# Mutating a minibinder against the bleomycin resistance protein

Target, the bleomycin resistance protein of Klebsiella pneumoniae: MTDQATPNLPSRDFDSTAAFYERLGFGIVFRDAGWMILQRGDLMLEFFAHPGLDPLASWFSCCLRLDDLAEFYRQCKSVGIQETSSGYPRIHAPELQEWGGTMAALVDPDGTLLRLIQNELLAGIS

Starting minibinder, 78 residues: MNLSKEEMISLIKDAIQLGLYEGFPTYSKEDKKALKIAAKVWEEVRKEENFEGSDNVPNEILEKIYERFKKRIEEANQ

The predicted pose of the binder on its target:
């Protein structure tokens, strides 16, 4: 195991959060009453219990930097996450952004924004 | 543009957290217009309040953004 930093994100209900992320290939690696850790390959997300959260007032976010953004996006669609302009959860398709990166956006059931960013193959390999 | 409060707040948050979304095809033509208005309102209120962040917007600032955005949406619908 190597050193890493992980995002800490809110969850109103761990069962609902786990169900949502498990459809996207995350598995539970730790859970108790106040904390839950989900992992998908090298991606690790940590959740704290926040039953009183108002998703509209939430500003939690993180970046998921993905080797295959297109595959992750297709998985989101295949499990029924809607491509809409509002609502939780929702997905926005990958697009080349003005800052130069290819990014999609996933908003989870608690209103948390996951910026889905395509890893640049040349930056990581050459 | 006939937007609920939830939809307006969602568009405001998108404008703040993701910047201008001209590249996302998921937004309708009407939603893209609303996002540009939200981004302009955000820029104005941020400067007025001397606020230098892109998250954790205080509720009093968010409420000011919402009321101004709502008014401009209403004006755009006339």
């Amino acid at each position: 195991m190597t050193d890493q930093a992980t995002p800490n994100l809110p969850s109103r209900d761990f069962d609902s959060t786990a169900a949502f992320y498990e459809r996207l290939g995350f598995g539970i690696v730790f859970r108790d009453a106040g904390w839950m850790i989900l992992q998908r390959g090298d991606l690790m997300l940590e959740f704290f219990a926040h039953p009183g959260l108002d998703p509209l007032a939430s500003w939690f976010s993180c970046c998921l930097r993905l080797d295959d953004l297109a595959e992750f996006y297709r998985q989101c669609k295949s499990v029924g996450i809607q491509e809409t302009s509002s609502g939780y959860p929702r997905i926005h398709a990958p697009e080349l952004q003005e800052w130069g990166g290819t990014m999609a956006a996933l908003v989870d059931p608690d209103g948390t924004l996951l910026r889905l960013i395509q890893n640049e193959l040349l930056a990581g390999i050459s | 543009m006939n937007l609920s409060k939830e939809e307006m707040i969602s568009l405001i948050k998108d404008a703040i957290q993701l910047g201008l979304y001209e590249g996302f095809p998921t937004y309708s033509k009407e939603d893209k217009k609303a996002l540009k208005i939200a981004a302009k309102v955000w820029e104005e209120v941020r400067k007025e309040e001397n606020f230098e962040g892109s998250d954790n917007v205080p509720n009093e600032i968010l409420e000011k953004i919402y009321e101004r955005f709502k008014k401009r949406i209403e004006e755009a619908n006339q």

The site on the target combines strands and loops. The strands present nonpolar M103, A104, A105 and L113, along with polar or charged R90, H92, E95, Q97 and R115. One loop runs from P55 to F60 and includes L56 and W59, while another carries E83, T84, S85 and S86. All structures and binding effects described here are computed, not measured.

## Trial 1: K to Y at position 13, F to H at 24, T to Q at 26, Y to S at 27

Together, these mutations are predicted to diminish binding relative to the starting design. Binder position 13 lies in helix 1, and the others lie in the loop that follows. Neither design can be placed reliably on the target, so contacts cannot explain the difference. The starting design remains the running best.

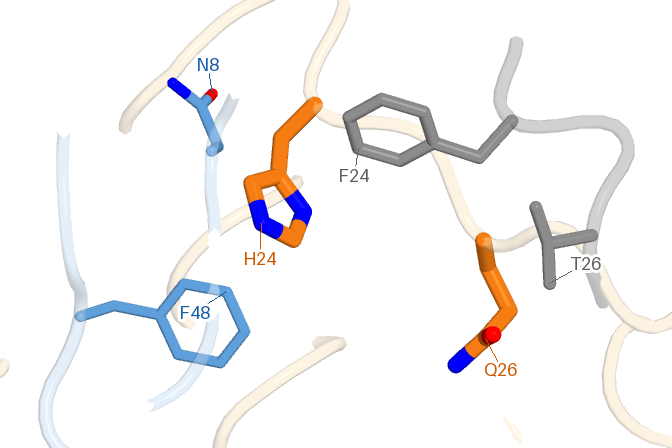
Binder mutations F to H at position 24 and T to Q at 26, with the old binder laid onto the new pose, old side chains gray, new ones orange, and target N8 and F48 blue. Throughout, dashed lines are the polar contacts of just the one model drawn; the description keeps to bonds found in a majority of the models.

## Trial 2: S to T at position 10, P to A at 25, K to E at 40

Computed binding goes up, and the binder now takes a credible position on the target. In helix 1, T10 rests against target S86. Binder A25, in the loop, grazes target E95, while E40 in helix 2 has no consistent partner.

Threonine adds a methyl group that may improve packing, and replacing proline may free the loop to fit the surface, but no single mutation can be credited. All three enter the running best.

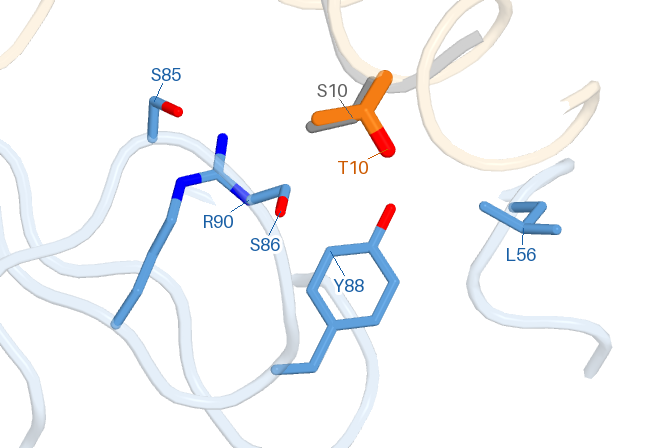
S to T at binder position 10, with target L56, S85, S86, Y88 and R90.

## Trial 3: N to P at position 59

This mutation is predicted to be harmless, with no clear benefit. Binder N59, in helix 3, only brushes target A57, and proline makes no lasting contact. So light a touch probably contributes little. The running best keeps N59.

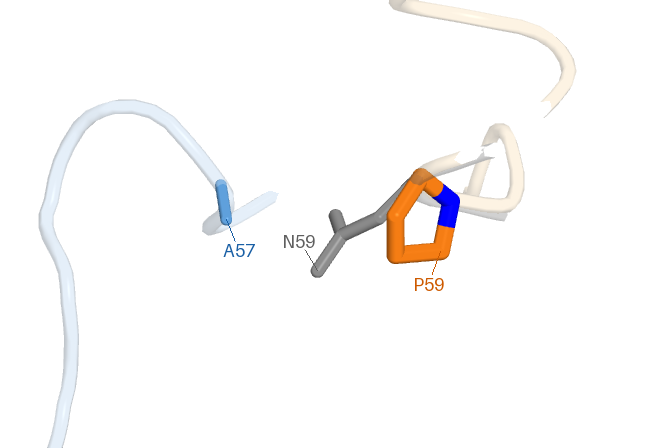
N to P at binder position 59, with target A57.

## Trial 4: L to F at position 18, L to F at 20, T to S at 26, V to I at 57

Computed binding stays about level. All four are binder loop positions. F18 reaches target A105 as well as L113, whereas F20 trades leucine's packing against target W99 for glancing contact with Q97 and W99. Binder T26 lies against target T84, S85 and H92, while S26 meets E83 and hydrogen-bonds to H92. Binder I57 still touches target W59 but lacks valine's backbone hydrogen bond to it.

Elsewhere, binder F24 and A25 gain contacts with target E95, and binder D31 with target S85, while binder D55 leaves target W59. These shifts may cancel. None of the mutations is kept.

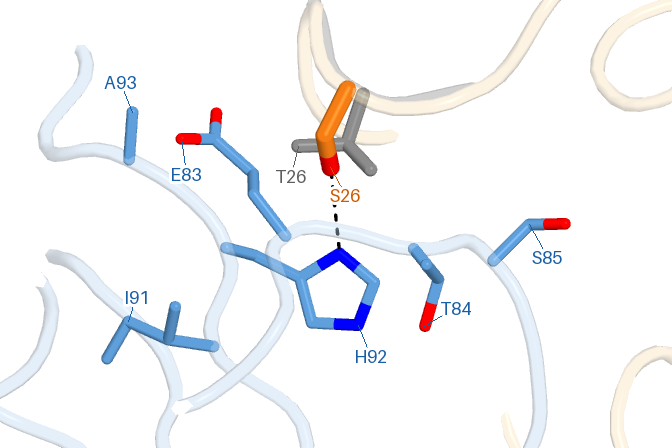
T to S at binder position 26, with target E83, T84, S85, I91, H92 and A93.

## Trial 5: L to G at position 20, E to Y at 52, I to L at 61, N to D at 77

The result is a predicted gain. Binder position 20 gives up its packing against target W99 and now just skims Q97. Loop position 52 and helix 3 positions 61 and 77 have no stable target contact before or after.

New packing appears between binder L18 and target A105, and between binder T26 and target E83. Glycine's flexible backbone may let the loop settle more closely, though the other mutations could act through the fold. All four are carried forward.

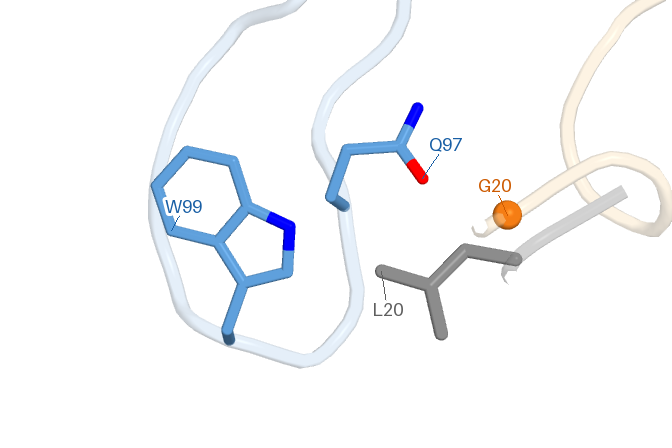
L to G at binder position 20, with target Q97 and W99.

## Trial 6: V to A at position 41

Computed binding goes down. Neither side chain at this helix 2 position engages the target steadily, yet binder L18 loses its contact with target L113. The larger valine may support the binder's own packing and so help position the loop. V41 stays.

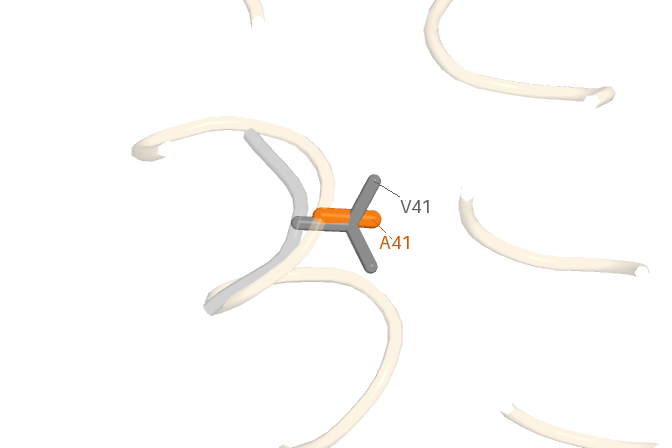
V to A at binder position 41, with no target residue near enough to draw.

## Trial 7: N to L at position 56

The mutation is predicted to be harmful. In this binder loop, asparagine and leucine alike only graze target W59, so the more hydrophobic side chain adds no packing. Meanwhile, binder L18 parts from target L113, and binder T26 from target E83. Asparagine often suits turns, and replacing it may shift how the binder sits. The running best retains N56.

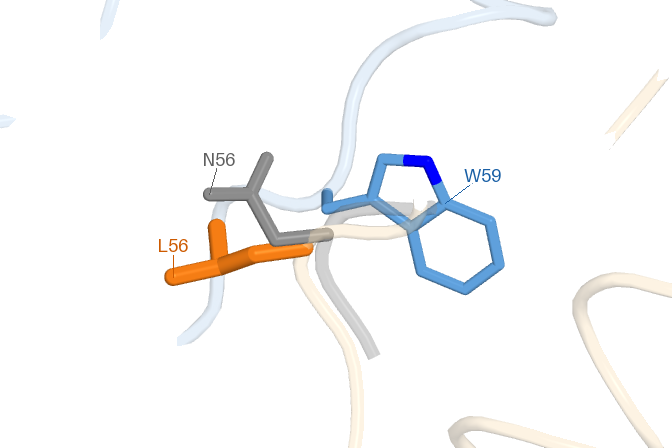
N to L at binder position 56, with target W59.

## Trial 8: G to L at position 20, Y to E at 52, D to N at 77

This partial reversal of trial 5 gives a predicted loss. Binder L20 presses against target Q97 and W99, making more contact than glycine does. However, binder Q17 loses its hydrogen bond to the backbone of target W59, and the packing against target A105 and E83 disappears. Binder E22 also comes close to target E98, pairing two negative charges.

Leucine's local contact may come at the expense of its neighbors, although its effect is not isolated. L61, still present, evidently cannot supply the earlier predicted gain alone. The reversal is dropped.

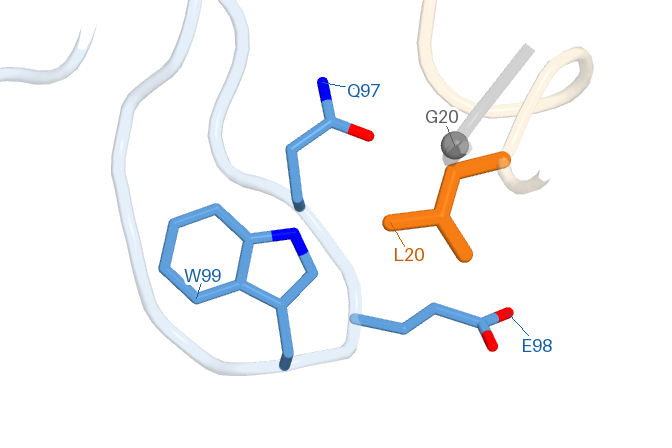
G to L at binder position 20, with target Q97, E98 and W99.

## Trial 9: D to Q at position 14, G to H at 23, Y to L at 27

Computed binding falls sharply, and the binder no longer has a reliable placement. In the running best, D14 in helix 1 forms a salt bridge with target R90. In the binder's loop, G23 brushes target E95, and Y27 lies against target S85 and H92.

Glutamine removes the charge, histidine adds bulk and leucine removes an aromatic ring. Any of these could matter, and none is kept.

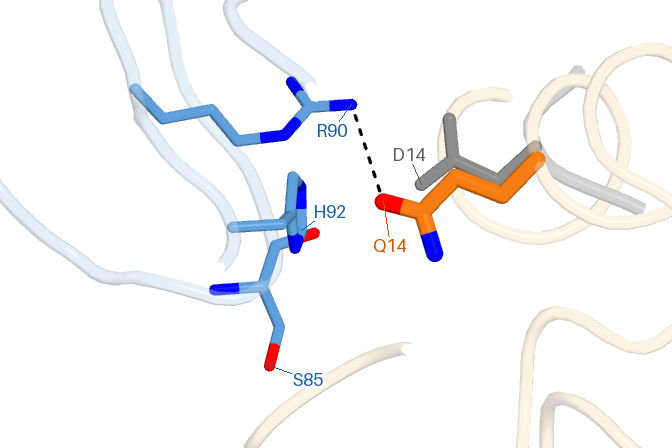
D to Q at binder position 14, with target S85, R90 and H92.

## Trial 10: L to F at position 18

On its own, this mutation is predicted to diminish binding. Phenylalanine keeps leucine's contacts with target A105 and L113 and adds H92. Binder E22 also gains contacts with target Q97 and W99, and binder F24 with target A105.

Against that, binder T26 leaves target E83, and binder D31 loses its hydrogen bond to target S85. The larger ring may ease the binder away from this polar loop, a cost that added contacts need not repay. L18 stays.

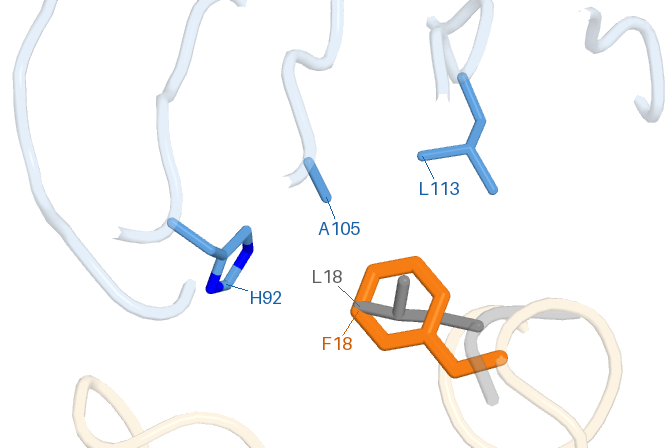
L to F at binder position 18, with target H92, A105 and L113.

## Trial 11: G to F at position 20, D to E at 31, R to E at 72

Predicted binding is essentially unchanged. Where binder G20 skims target Q97, F20 lies against W99 and M103. In helix 2, E31 preserves the hydrogen bond to target S85, and position 72 in helix 3 has no regular partner either way.

Binder I9, L18 and T26 lose packing against target L56, A105 and E83, respectively, which may offset the ring's new contacts. The running best stands.

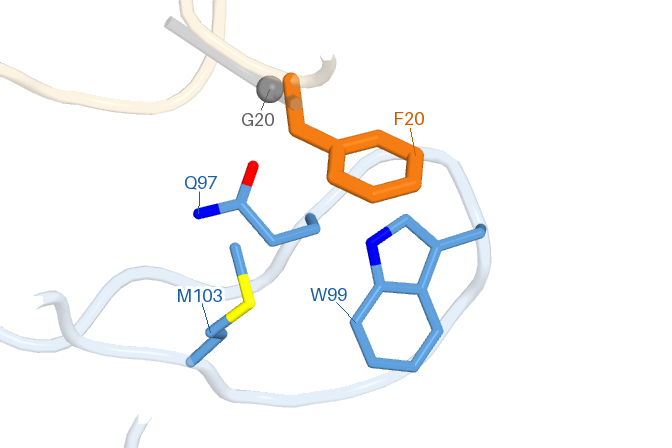
G to F at binder position 20, with target Q97, W99 and M103.

## Trial 12: D to W at position 14, I to F at 16, G to K at 23, F to Q at 24

A large predicted loss follows, with no dependable bound arrangement. Tryptophan cannot replace the salt bridge from binder D14 to target R90. Binder I16, in helix 1 against target W59, grows bulkier, as does G23 beside target E95. Binder F24, whose ring spans target H92, E95, M103 and A104, becomes polar. With so much altered, the cause cannot be assigned, and the set is discarded.

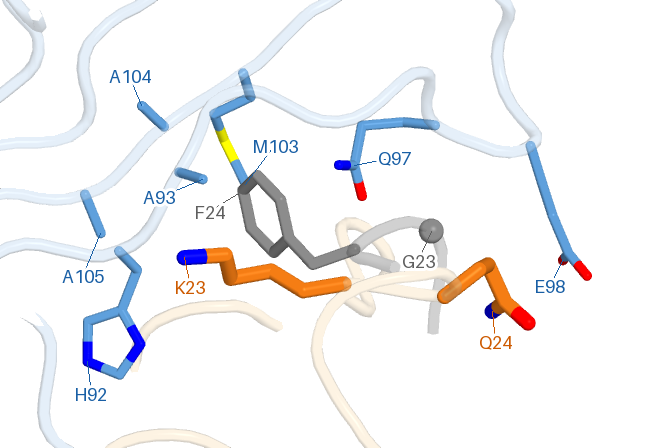
F to Q at binder position 24 and G to K at 23, with the old binder laid onto the new pose and target H92, A93, Q97, E98, M103, A104 and A105.

## Trial 13: T to S at position 10, K to M at 13, T to H at 26, D to L at 55

These mutations are predicted to be very harmful, leaving the binder's position uncertain. In the running best, K13 hydrogen-bonds to the backbone of target P55 and S58 while lying along L56 and W59. Methionine offers a similar nonpolar stem but no amino group for those bonds.

The other mutations alter binder T10 at target S86, binder D55 at target W59, and binder T26, which touches target E83 and T84 and hydrogen-bonds to H92. Lost hydrogen bonds are a plausible but unisolated cause. Nothing is carried forward.

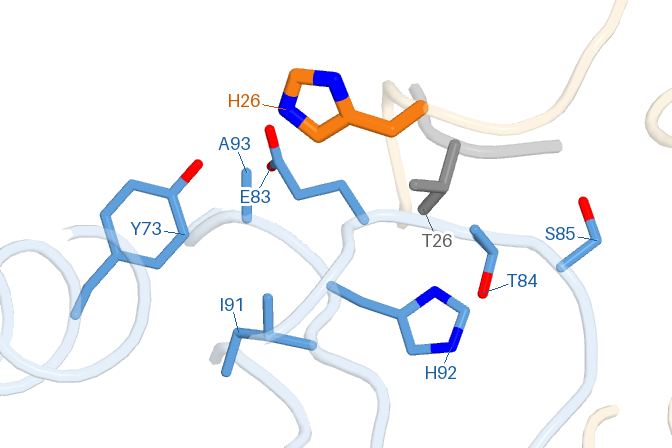
T to H at binder position 26, with target Y73, E83, T84, S85, I91, H92 and A93.

## Trial 14: E to N at position 6, K to N at 13, Q to D at 17, F to H at 24

Computed binding goes down steeply, and no trustworthy pose emerges. In helix 1 of the running best, E6 touches target L56. Binder Q17 hydrogen-bonds to the backbone of target W59, lies against W59 and L113, and bonds through its own backbone to target R115.

Shorter side chains at binder positions 13 and 17 may fail to reach the target backbone, and histidine at 24 may suit target M103 and A104 less well. These possibilities are not separated, and the running best is unchanged.

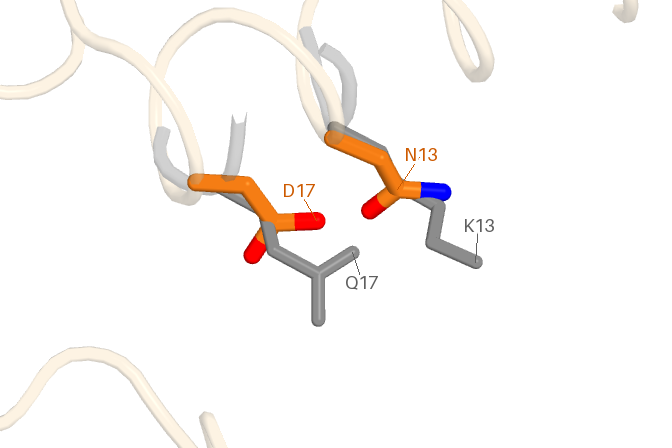
K to N at binder position 13 and Q to D at 17, with the old binder laid onto the new pose and no target residue near enough to draw.

## Trial 15: D to E at position 31

Alone, this mutation is predicted to boost binding. Both acids hydrogen-bond to target S85, so the contacts do not explain the difference directly. Glutamate's extra methylene may allow better geometry from helix 2. In trial 11, the accompanying mutations may have masked this benefit. E31 joins the running best.

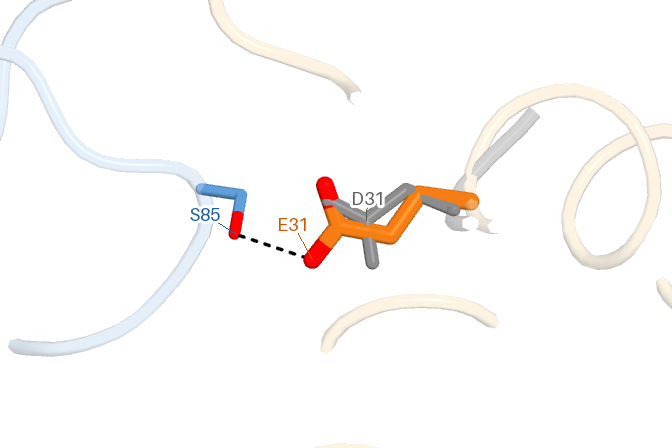
D to E at binder position 31, with target S85.

## Trial 16: E to A at position 31

The predicted loss is large. Alanine cannot form the side-chain hydrogen bond to target S85 and finds no other steady contact. The ordering of glutamate, then aspartate, then alanine suggests that both the bond and the reach matter. E31 is retained.

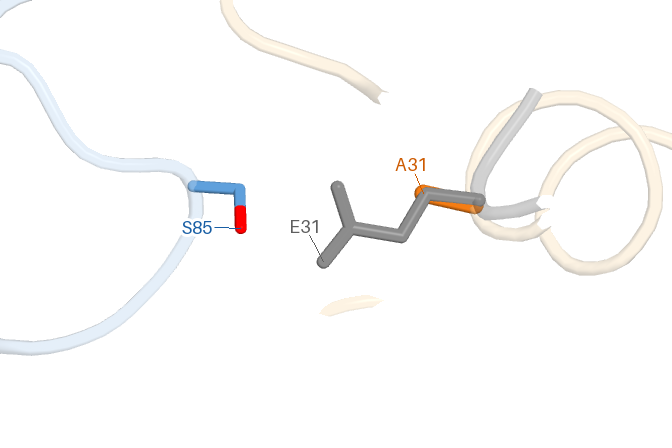
E to A at binder position 31, with target S85.

## Trial 17: A to R at position 25

Computed binding hardly moves. Binder A25 only grazes target E95, whereas arginine lies against it and forms a salt bridge. At the same time, binder F24 loses contact with target E95, and binder L18 with target A105. Those losses, and the cost of stripping water from charged groups, may balance the new bridge. A25 stays.

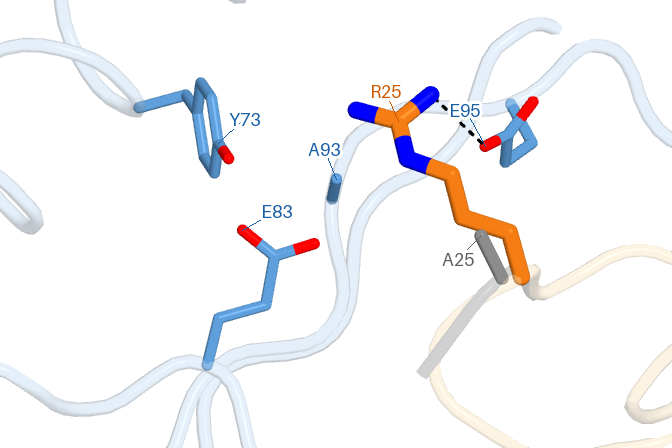
A to R at binder position 25, with target Y73, E83, A93 and E95.

## The resulting design

The overall best, from trial 15: MNLSKEEMITLIKDAIQLGGYEGFATYSKEEKKALKIAAEVWEEVRKEENFYGSDNVPNELLEKIYERFKKRIEEADQ

It carries T10, G20, A25, E31, E40, Y52, L61 and D77. Its predicted binding is far better than the starting design's, and its modelled interface is moderately confident.

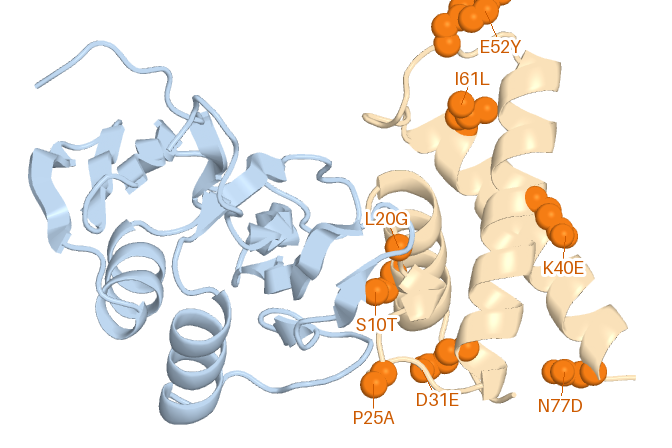
The whole final complex, with the target pale blue, the binder pale orange, and side chains that differ from the start as orange spheres.

## What this target wants from a binder

The predictions favor a binder that surrounds target W59, here with nonpolar I16, V57 and L62 alongside D55, and covers target L56 with E6 and I9. They favor long hydrogen-bonding side chains at binder K13 and Q17, an acid at 14 facing target R90, and aromatic F24 and Y27 with hydroxyl-bearing T26 around target H92. Support for these choices comes from contacts and combined mutations only.

Single mutations give firmer guidance. Binder position 31 does best with glutamate reaching target S85, and position 18 prefers leucine to phenylalanine. V41 and N56 are worth keeping despite little or no direct contact. Glycine at 20 accompanies a predicted gain but is never tested alone.

The predictions argue against removing the hydrogen bond to target S85, replacing several interface residues in helix 1 and its adjoining loop at once, or adding bulk whose new contacts displace existing ones.